Editing an antibody against a bacterial damage-inducible protein

A tyrosine sits on a strand near the N-terminus of our target, a bacterial damage-inducible protein. It offers a binder both an aromatic ring to lean on and a stretch of backbone to pair with. The binder here is an antibody Fv, with residues numbered sequentially along each chain. All structures and binding effects described here are computed, not measured.

Target sequence: MNLYYTTQFKKDYKKIKKQNKDLNKLQDVIDILFNNIELNPKHNDHPLSGEWKGHRDCHIEPDWILIYRRTSDELILERTGSHSDLFK

Starting design: VH: EVQLVQSGAEVKKPGSSVKVSCKASGGTLSDSVISWVRQAPGQGLEWMGGIEALLEFTNYAQKFQGRVTITADESTSTAYMELSSLRSEDTAVYYCARFTTSFEERDNSHWSWGQGTLVTVSS VL: NFMLTQPHSVSESPGKTVTISCTRSSGSISKNFVYWYQQRPGSAPTTVIYRNNKRPSGVPDRFSGSIDSSSNSASLTISGLKTEDEADYYCQSSDSILPNYVFGGGTKLTVL

A model of the two together, with the target as the first chain:
């Protein structure tokens, strides 16, 4: 499975890093997704609709979201950050 | 185009370690997965492991787990592969190869290969 | 864990067409992209096909790749063979579950 991230994800990641968030939590979730393992229910992993149709939302923390898409061969990281940063 | 330049050939004794470098130019290391692939004399290509440079994920082939360490230094745009407890069957050419993690570039994305580094393990 | 099986060698005359097969032992060939590499003696590999059937810039359109789900295989086809095509060819794919890459055993192409 190939890992990709968007230019916007890279910017979001740099912002999270400057906020001194626990990056290990994000890395653990991505590792589970990359290995095609089902996320623990605490992450509230669910599909998105509208402009994000075909993408999923999961929670690293209650107000720390990862927007991603996964196929059999690709894991694509779109956005990460707070609800207010990602959804207005 | 990203170009990869590897360190020079090495001769090592059994039981020692080797560290091969792979310097990238013409792109950023943070947009890269760097894989290490070896080829013993007269043999095929064998994937050893790789590193994703932004999130610093490492993955190792099970055969090399515990003997291989792959690292990256973003400040010098250089990846490293260290293989420990060398044996004669580790004699091979060691290649690094780069693959972009940029989603915007994925439709034109393919491995670009370094020139290879011959490591000879002899007593 | 899976294997990619290639013929050990193939040969054909200049101007003719050759097809090199790459058969996946377990899991579906269609679920992970197949890549093809050319390696001339003493040189590093170069990519001739990526993402099943795409050519990098500079690779002639006489190189093509295809997938056959019914035989669980990929194929590299080289038409209009030239003596410069004489090389070893490797297919490569990945596991859908484990983040690892597998190479085929390689095929020596001789152009006679």

That tyrosine is target Tyr5. At the start, heavy Thr101 and Phe103 in CDR-H3 pair with its backbone, while heavy Leu54 in CDR-H2 rests against it. Nearby, heavy Arg106 lies against target Tyr4 and forms a salt bridge with target Glu74. Each variant is built on the baseline, meaning the best design so far, and compared with it.

With heavy Ser32 to Trp, Leu54 to Tyr and Arg106 to Trp, plus light Asn32 to His, the predicted hold on the target loosens sharply. No reliable pose emerges, so the new contacts are unknown. Three bulky rings may crowd the interface, and tryptophan cannot replace the arginine's salt bridge.

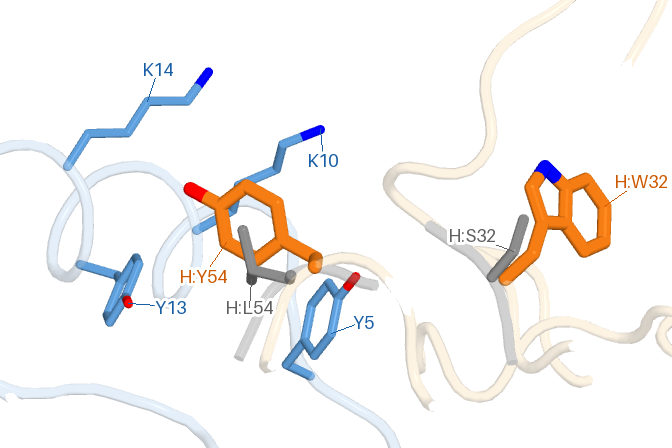
Heavy Leu54 to Tyr and Ser32 to Trp, laid onto the earlier pose, with old side chains gray, new ones orange, and target Tyr5, Lys10, Tyr13 and Lys14 blue. In every panel, a dashed line is a polar contact in that particular model; the text counts only contacts that most of the models share.

Relative to the baseline, heavy Asp31 to Glu, Leu54 to Ile and Thr101 to Tyr, plus light Pro99 to Tyr, seem to strongly disfavor predicted complex formation. The pose shifts: heavy position 101 pairs with the backbone of target Leu3 instead of Tyr5, and heavy Phe103 loses its own backbone bond. Light position 99 also leaves target Phe34. The disturbed strand pairing is a plausible cause.

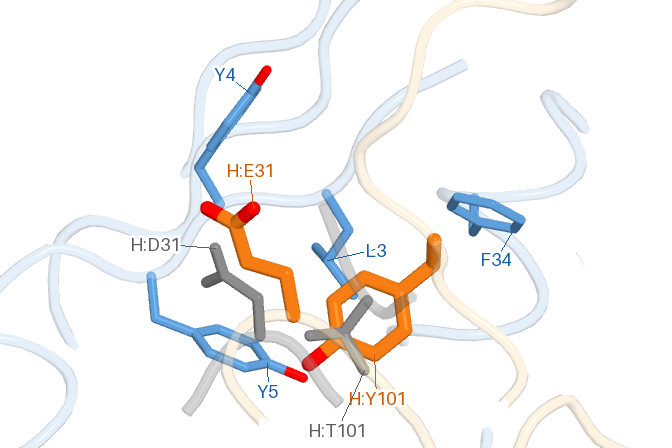
Heavy Thr101 to Tyr and Asp31 to Glu, with the old binder laid onto the new pose, beside target Leu3, Tyr4 and Tyr5.

It seems that heavy Phe57 to Arg with light Ser96 to Asn, placed in the baseline, is inconsequential for predicted binding. In CDR-H2, heavy position 57 trades hydrophobic contact with target Leu3 and Ile30 for a salt bridge to target Asp31, perhaps an even exchange. Light position 96 only grazes the target either way. Neither edit is kept.

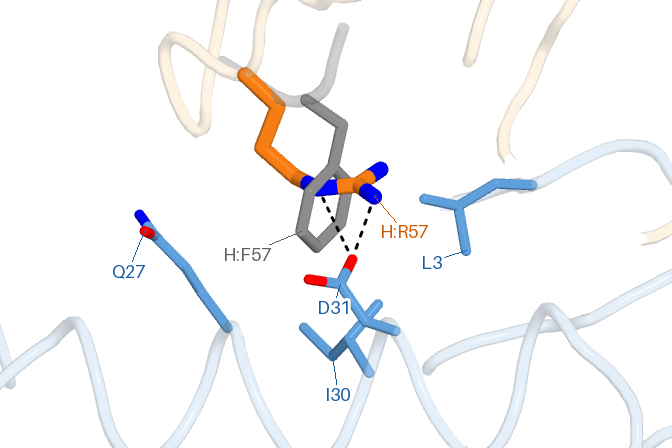
Heavy Phe57 to Arg, with target Leu3, Gln27, Ile30 and Asp31.

With heavy Glu52 to Asp and Phe103 to Glu, the modelled hold tightens. The shorter heavy Asp52 leaves target Leu3 to hydrogen-bond with target Tyr5. Heavy Glu103 keeps the backbone pairing and the contact with target Thr6 and Ile76, and adds a salt bridge to target Arg69. Elsewhere, heavy Glu56 pairs with target Lys17 and heavy Ser109 bonds to target Tyr4. These polar gains may outweigh some lost packing, though either edit could be responsible. Both enter the baseline.

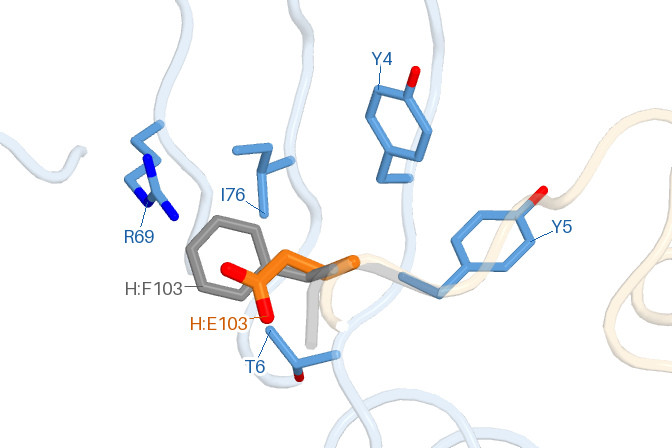
Heavy Phe103 to Glu, with target Tyr5, Thr6, Arg69 and Ile76.

Relative to this baseline, heavy Ser102 to Tyr with light Ser96 to Leu seems to greatly disfavor computed complex formation. Both serines only brushed the target, and the variant has no dependable pose. A large ring may fit poorly between the two heavy residues that pair with target Tyr5.

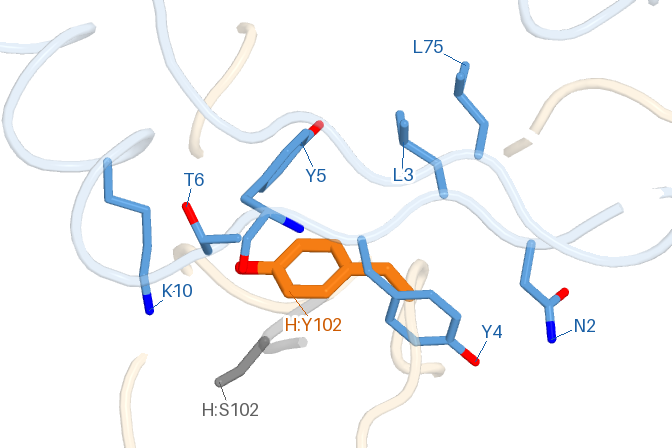
Heavy Ser102 to Tyr, laid onto the earlier pose, near target Tyr4, Tyr5 and Thr6.

Heavy Asp31 to Trp and Arg106 to Tyr, placed in the baseline, appear very unfavorable to predicted binding. Both rings find surface to lie against, but the salt bridges to target Lys10 and Glu74 disappear, as does the backbone bond from heavy Glu103 to target Tyr5. Aromatic contact seems a poor substitute for those pairings.

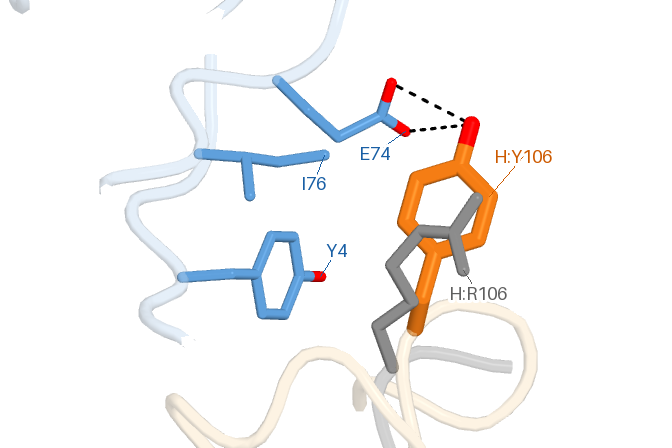
Heavy Arg106 to Tyr, with target Tyr4, Glu74 and Ile76.

With heavy Glu56 to Trp and Thr101 to Leu, the expected hold loosens greatly. The tryptophan gives up the salt bridge to target Lys17 and finds no lasting partner. The leucine preserves the backbone bond to target Tyr5, but heavy Ser109 and Phe99 lose touch with target Tyr4 and Asn2, so the cost may be spread across the site.

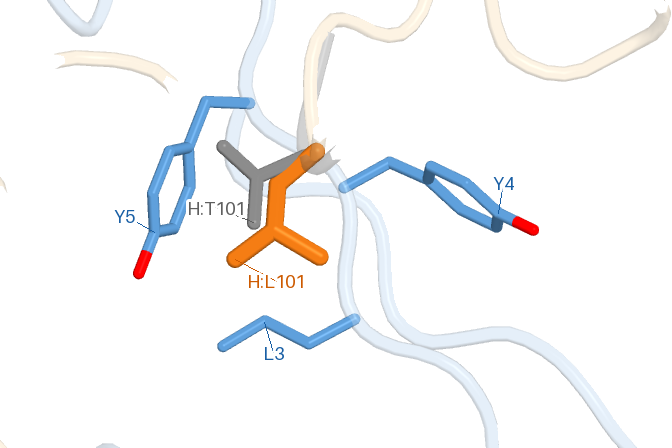
Heavy Thr101 to Leu, with target Leu3, Tyr4 and Tyr5.

Against the baseline, heavy Asp31 to Lys, Thr100 to Met and Arg106 to Gln, plus light Tyr35 to Gly, are predicted to strongly disfavor complex formation. The pose is too uncertain to read. Charge offers one explanation: a lysine now occupies the position that paired with target Lys10, and neutral glutamine cannot form a salt bridge with target Glu74.

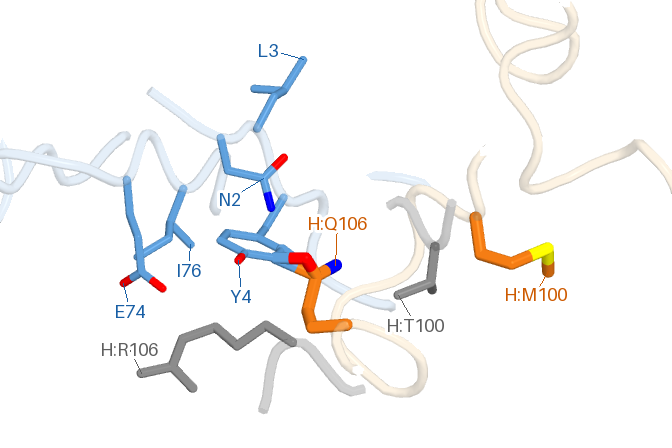
Heavy Arg106 to Gln and Thr100 to Met, with target Asn2, Tyr4, Glu74 and Ile76.

It seems that heavy Arg106 to Asn with light Phe33 to Tyr is highly unfavorable to modelled binding. The short asparagine makes no stable contact, and heavy Ser109 also lets go of target Tyr4. Light Tyr33, in CDR-L1, hydrogen-bonds to target Glu74, but this and other new light-chain contacts apparently fail to compensate.

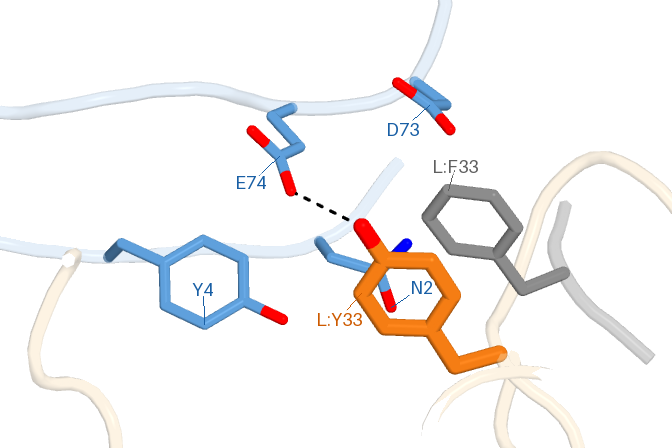
Light Phe33 to Tyr, with target Asn2, Tyr4, Asp73 and Glu74.

With heavy Arg106 to Tyr and Ser109 to Ile, plus light Asn32 to Trp and Ile97 to Leu, the computed hold becomes far looser. No trustworthy pose results. The two light residues had been marginal, while both heavy residues engaged target Tyr4, so removing the arginine's charge and the serine's hydroxyl may matter most.

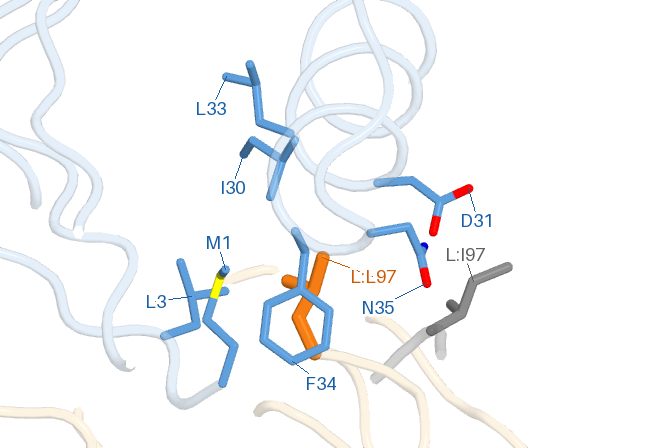
Light Ile97 to Leu, laid onto the earlier pose, near target Asp31, Phe34 and Asn35.

Relative to the baseline, heavy Phe57 to Arg with light Leu98 to Pro seems to favor predicted complex formation. The arginine again pairs with target Asp31. This time the phenylalanine it replaces was only skimming target Gln27, which may be why the exchange now pays. Light position 98 loses contact with target Leu3 and Phe34, while heavy Phe99 and Arg106 gain packing on target Tyr4 and Ile76, respectively. The proline's share cannot be separated out, and both edits are carried forward.

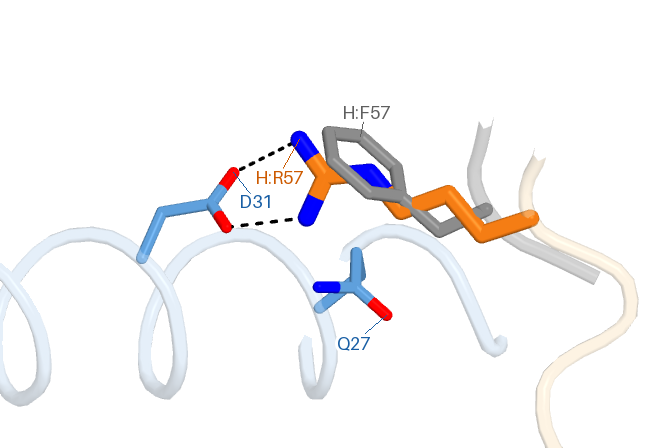
Heavy Phe57 to Arg, with target Gln27 and Asp31.

Placed in the new baseline, heavy Asp52 to Glu, Leu54 to Val, Thr100 to Ser and Glu103 to Phe appear very unfavorable to expected binding. Heavy positions 52 and 103 keep their bonds to target Tyr5. The smaller valine, however, no longer reaches Phe9 and Tyr13 on the target helix. Heavy Phe99 loses its packing, and heavy Glu74, in the framework, loses a salt bridge to target Lys14. A poorer fit along that helix may contribute.

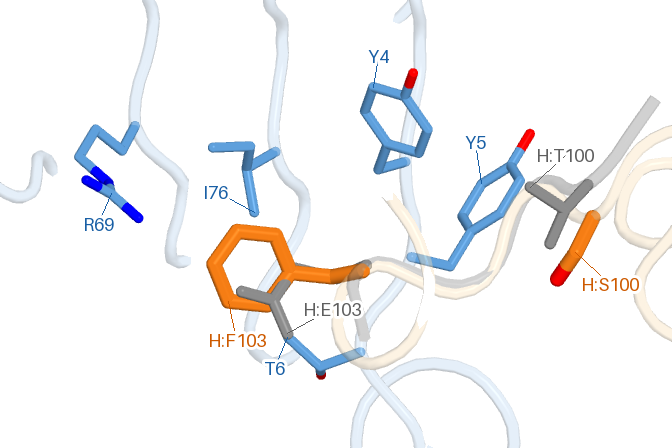
Heavy Glu103 to Phe and Thr100 to Ser, with target Tyr4, Tyr5, Thr6 and Ile76.

With heavy Asp107 to Lys and His110 to Tyr, plus light Asp95 to Gly and Ser96 to Asn, the predicted hold tightens. None of these positions does more than graze the target before or after, so their own contacts do not explain the gain. The effect may come through loop shape, since light Tyr35 now hydrogen-bonds to target Asn2 and light Pro98 settles against target Phe34. All four edits join the baseline.

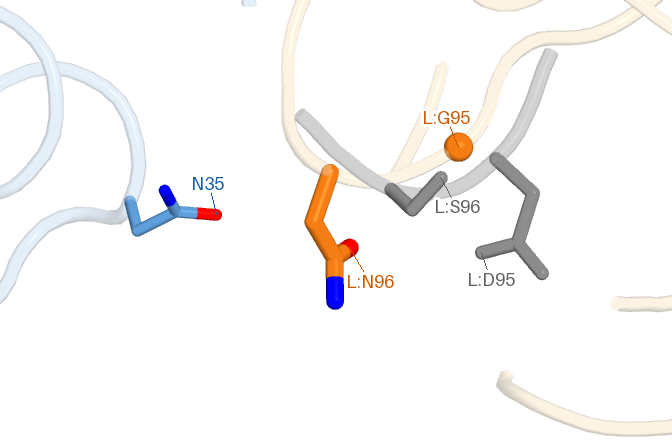
Light Ser96 to Asn and Asp95 to Gly, with target Asn35.

Compared with that baseline, heavy Arg57 to Phe with light Phe33 to Tyr seems to strongly disfavor modelled complex formation. Heavy position 57 still touches target Gln27 but forfeits its salt bridge to target Asp31. Light Tyr33 adds a hydrogen bond to target Asp73, while the contacts just gained by light Tyr35 and Pro98 vanish. Either edit could be at fault.

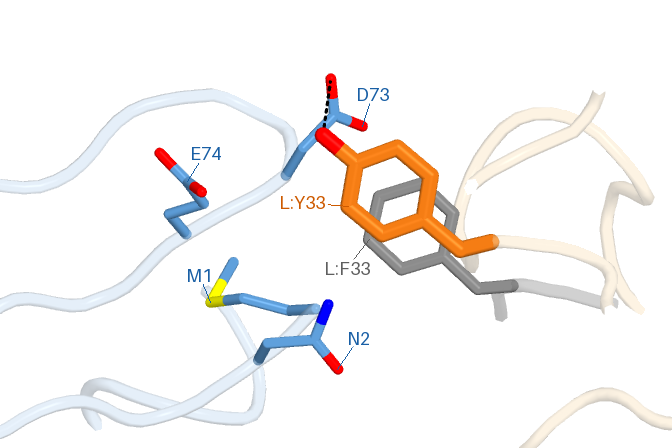
Light Phe33 to Tyr, with target Met1, Asn2, Asp73 and Glu74.

It seems that heavy Leu54 to Arg, Phe99 to Pro and Arg106 to Tyr, plus light Ile97 to Val, are highly unfavorable to computed binding. There is no reliable pose to inspect. Heavy Leu54 had nestled among target Tyr5, Phe9, Lys10 and Tyr13, a patch that probably suits a positive charge badly, and the arginine that paired with target Glu74 is gone again.

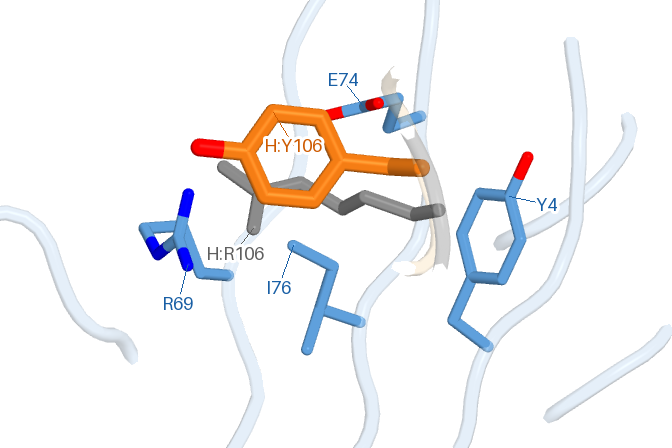
Heavy Arg106 to Tyr, laid onto the earlier pose, near target Tyr4, Arg69, Glu74 and Ile76.

With heavy Asp52 to Glu and Phe99 to Gly, the predicted hold is essentially unchanged. The binder shifts, heavy position 52 moves from target Tyr5 to Leu3, and the glycine leaves target Asn2. New hydrogen bonds from heavy Ser30 to target Tyr5 and Lys10 may offset losses at target Tyr4, Phe9 and Lys17. The baseline stays as it is.

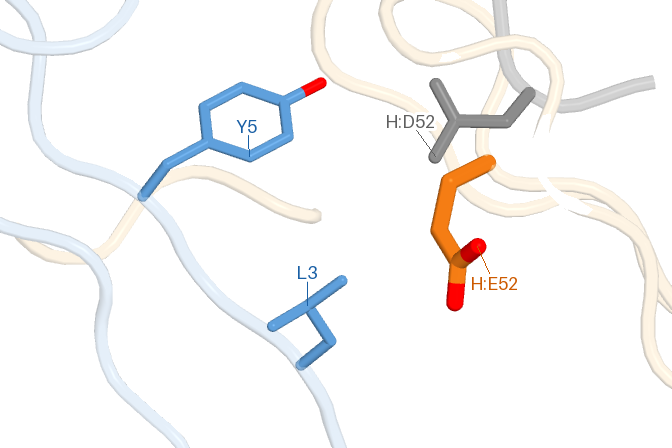
Heavy Asp52 to Glu, with target Leu3 and Tyr5.

The best design overall carries heavy Glu52 to Asp, Phe57 to Arg, Phe103 to Glu, Asp107 to Lys and His110 to Tyr, with light Asp95 to Gly, Ser96 to Asn and Leu98 to Pro. It is predicted to bind far better than the start, and its interface is modelled with confidence.

Final design: VH: EVQLVQSGAEVKKPGSSVKVSCKASGGTLSDSVISWVRQAPGQGLEWMGGIDALLERTNYAQKFQGRVTITADESTSTAYMELSSLRSEDTAVYYCARFTTSEEERKNSYWSWGQGTLVTVSS VL: NFMLTQPHSVSESPGKTVTISCTRSSGSISKNFVYWYQQRPGSAPTTVIYRNNKRPSGVPDRFSGSIDSSSNSASLTISGLKTEDEADYYCQSSGNIPPNYVFGGGTKLTVL

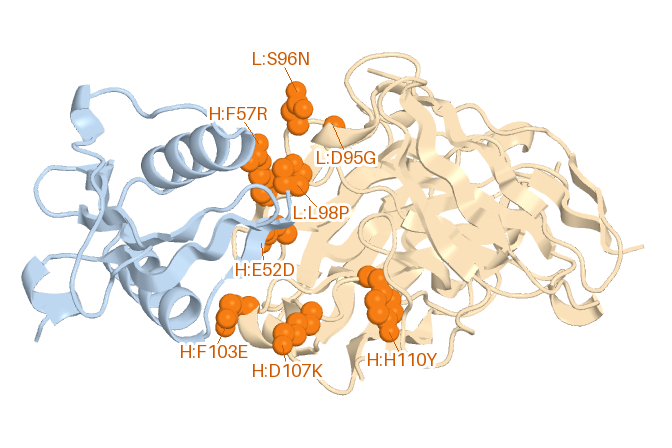
The whole final complex, with the target pale blue, the binder pale orange and side chains that differ from the start as orange spheres.

The predictions favor a binder that pairs with the backbone of target Tyr5 through heavy Thr101 and Glu103, and sets heavy Leu54 against the aromatic patch beside it. Heavy Asp52 and Ser109 add hydrogen bonds to target Tyr5 and Tyr4, although one variant loses both at no clear cost. Around this core, the predictions favor complementary charges: acids at heavy 31, 56 and 74 facing the lysines of the target helix, and arginines at heavy 57 and 106 facing target Asp31 and Glu74. The light chain covers target Asn2, Phe34 and Asp73.

They argue against trading those charges for aromatic rings, adding bulk at heavy 101 or 102, or putting tyrosine at light 33. Every variant that replaces heavy Leu54 or Arg106 is predicted to bind far worse. Those edits always come with others, so the blame is inferred, but that leucine and that arginine are the first side chains to preserve.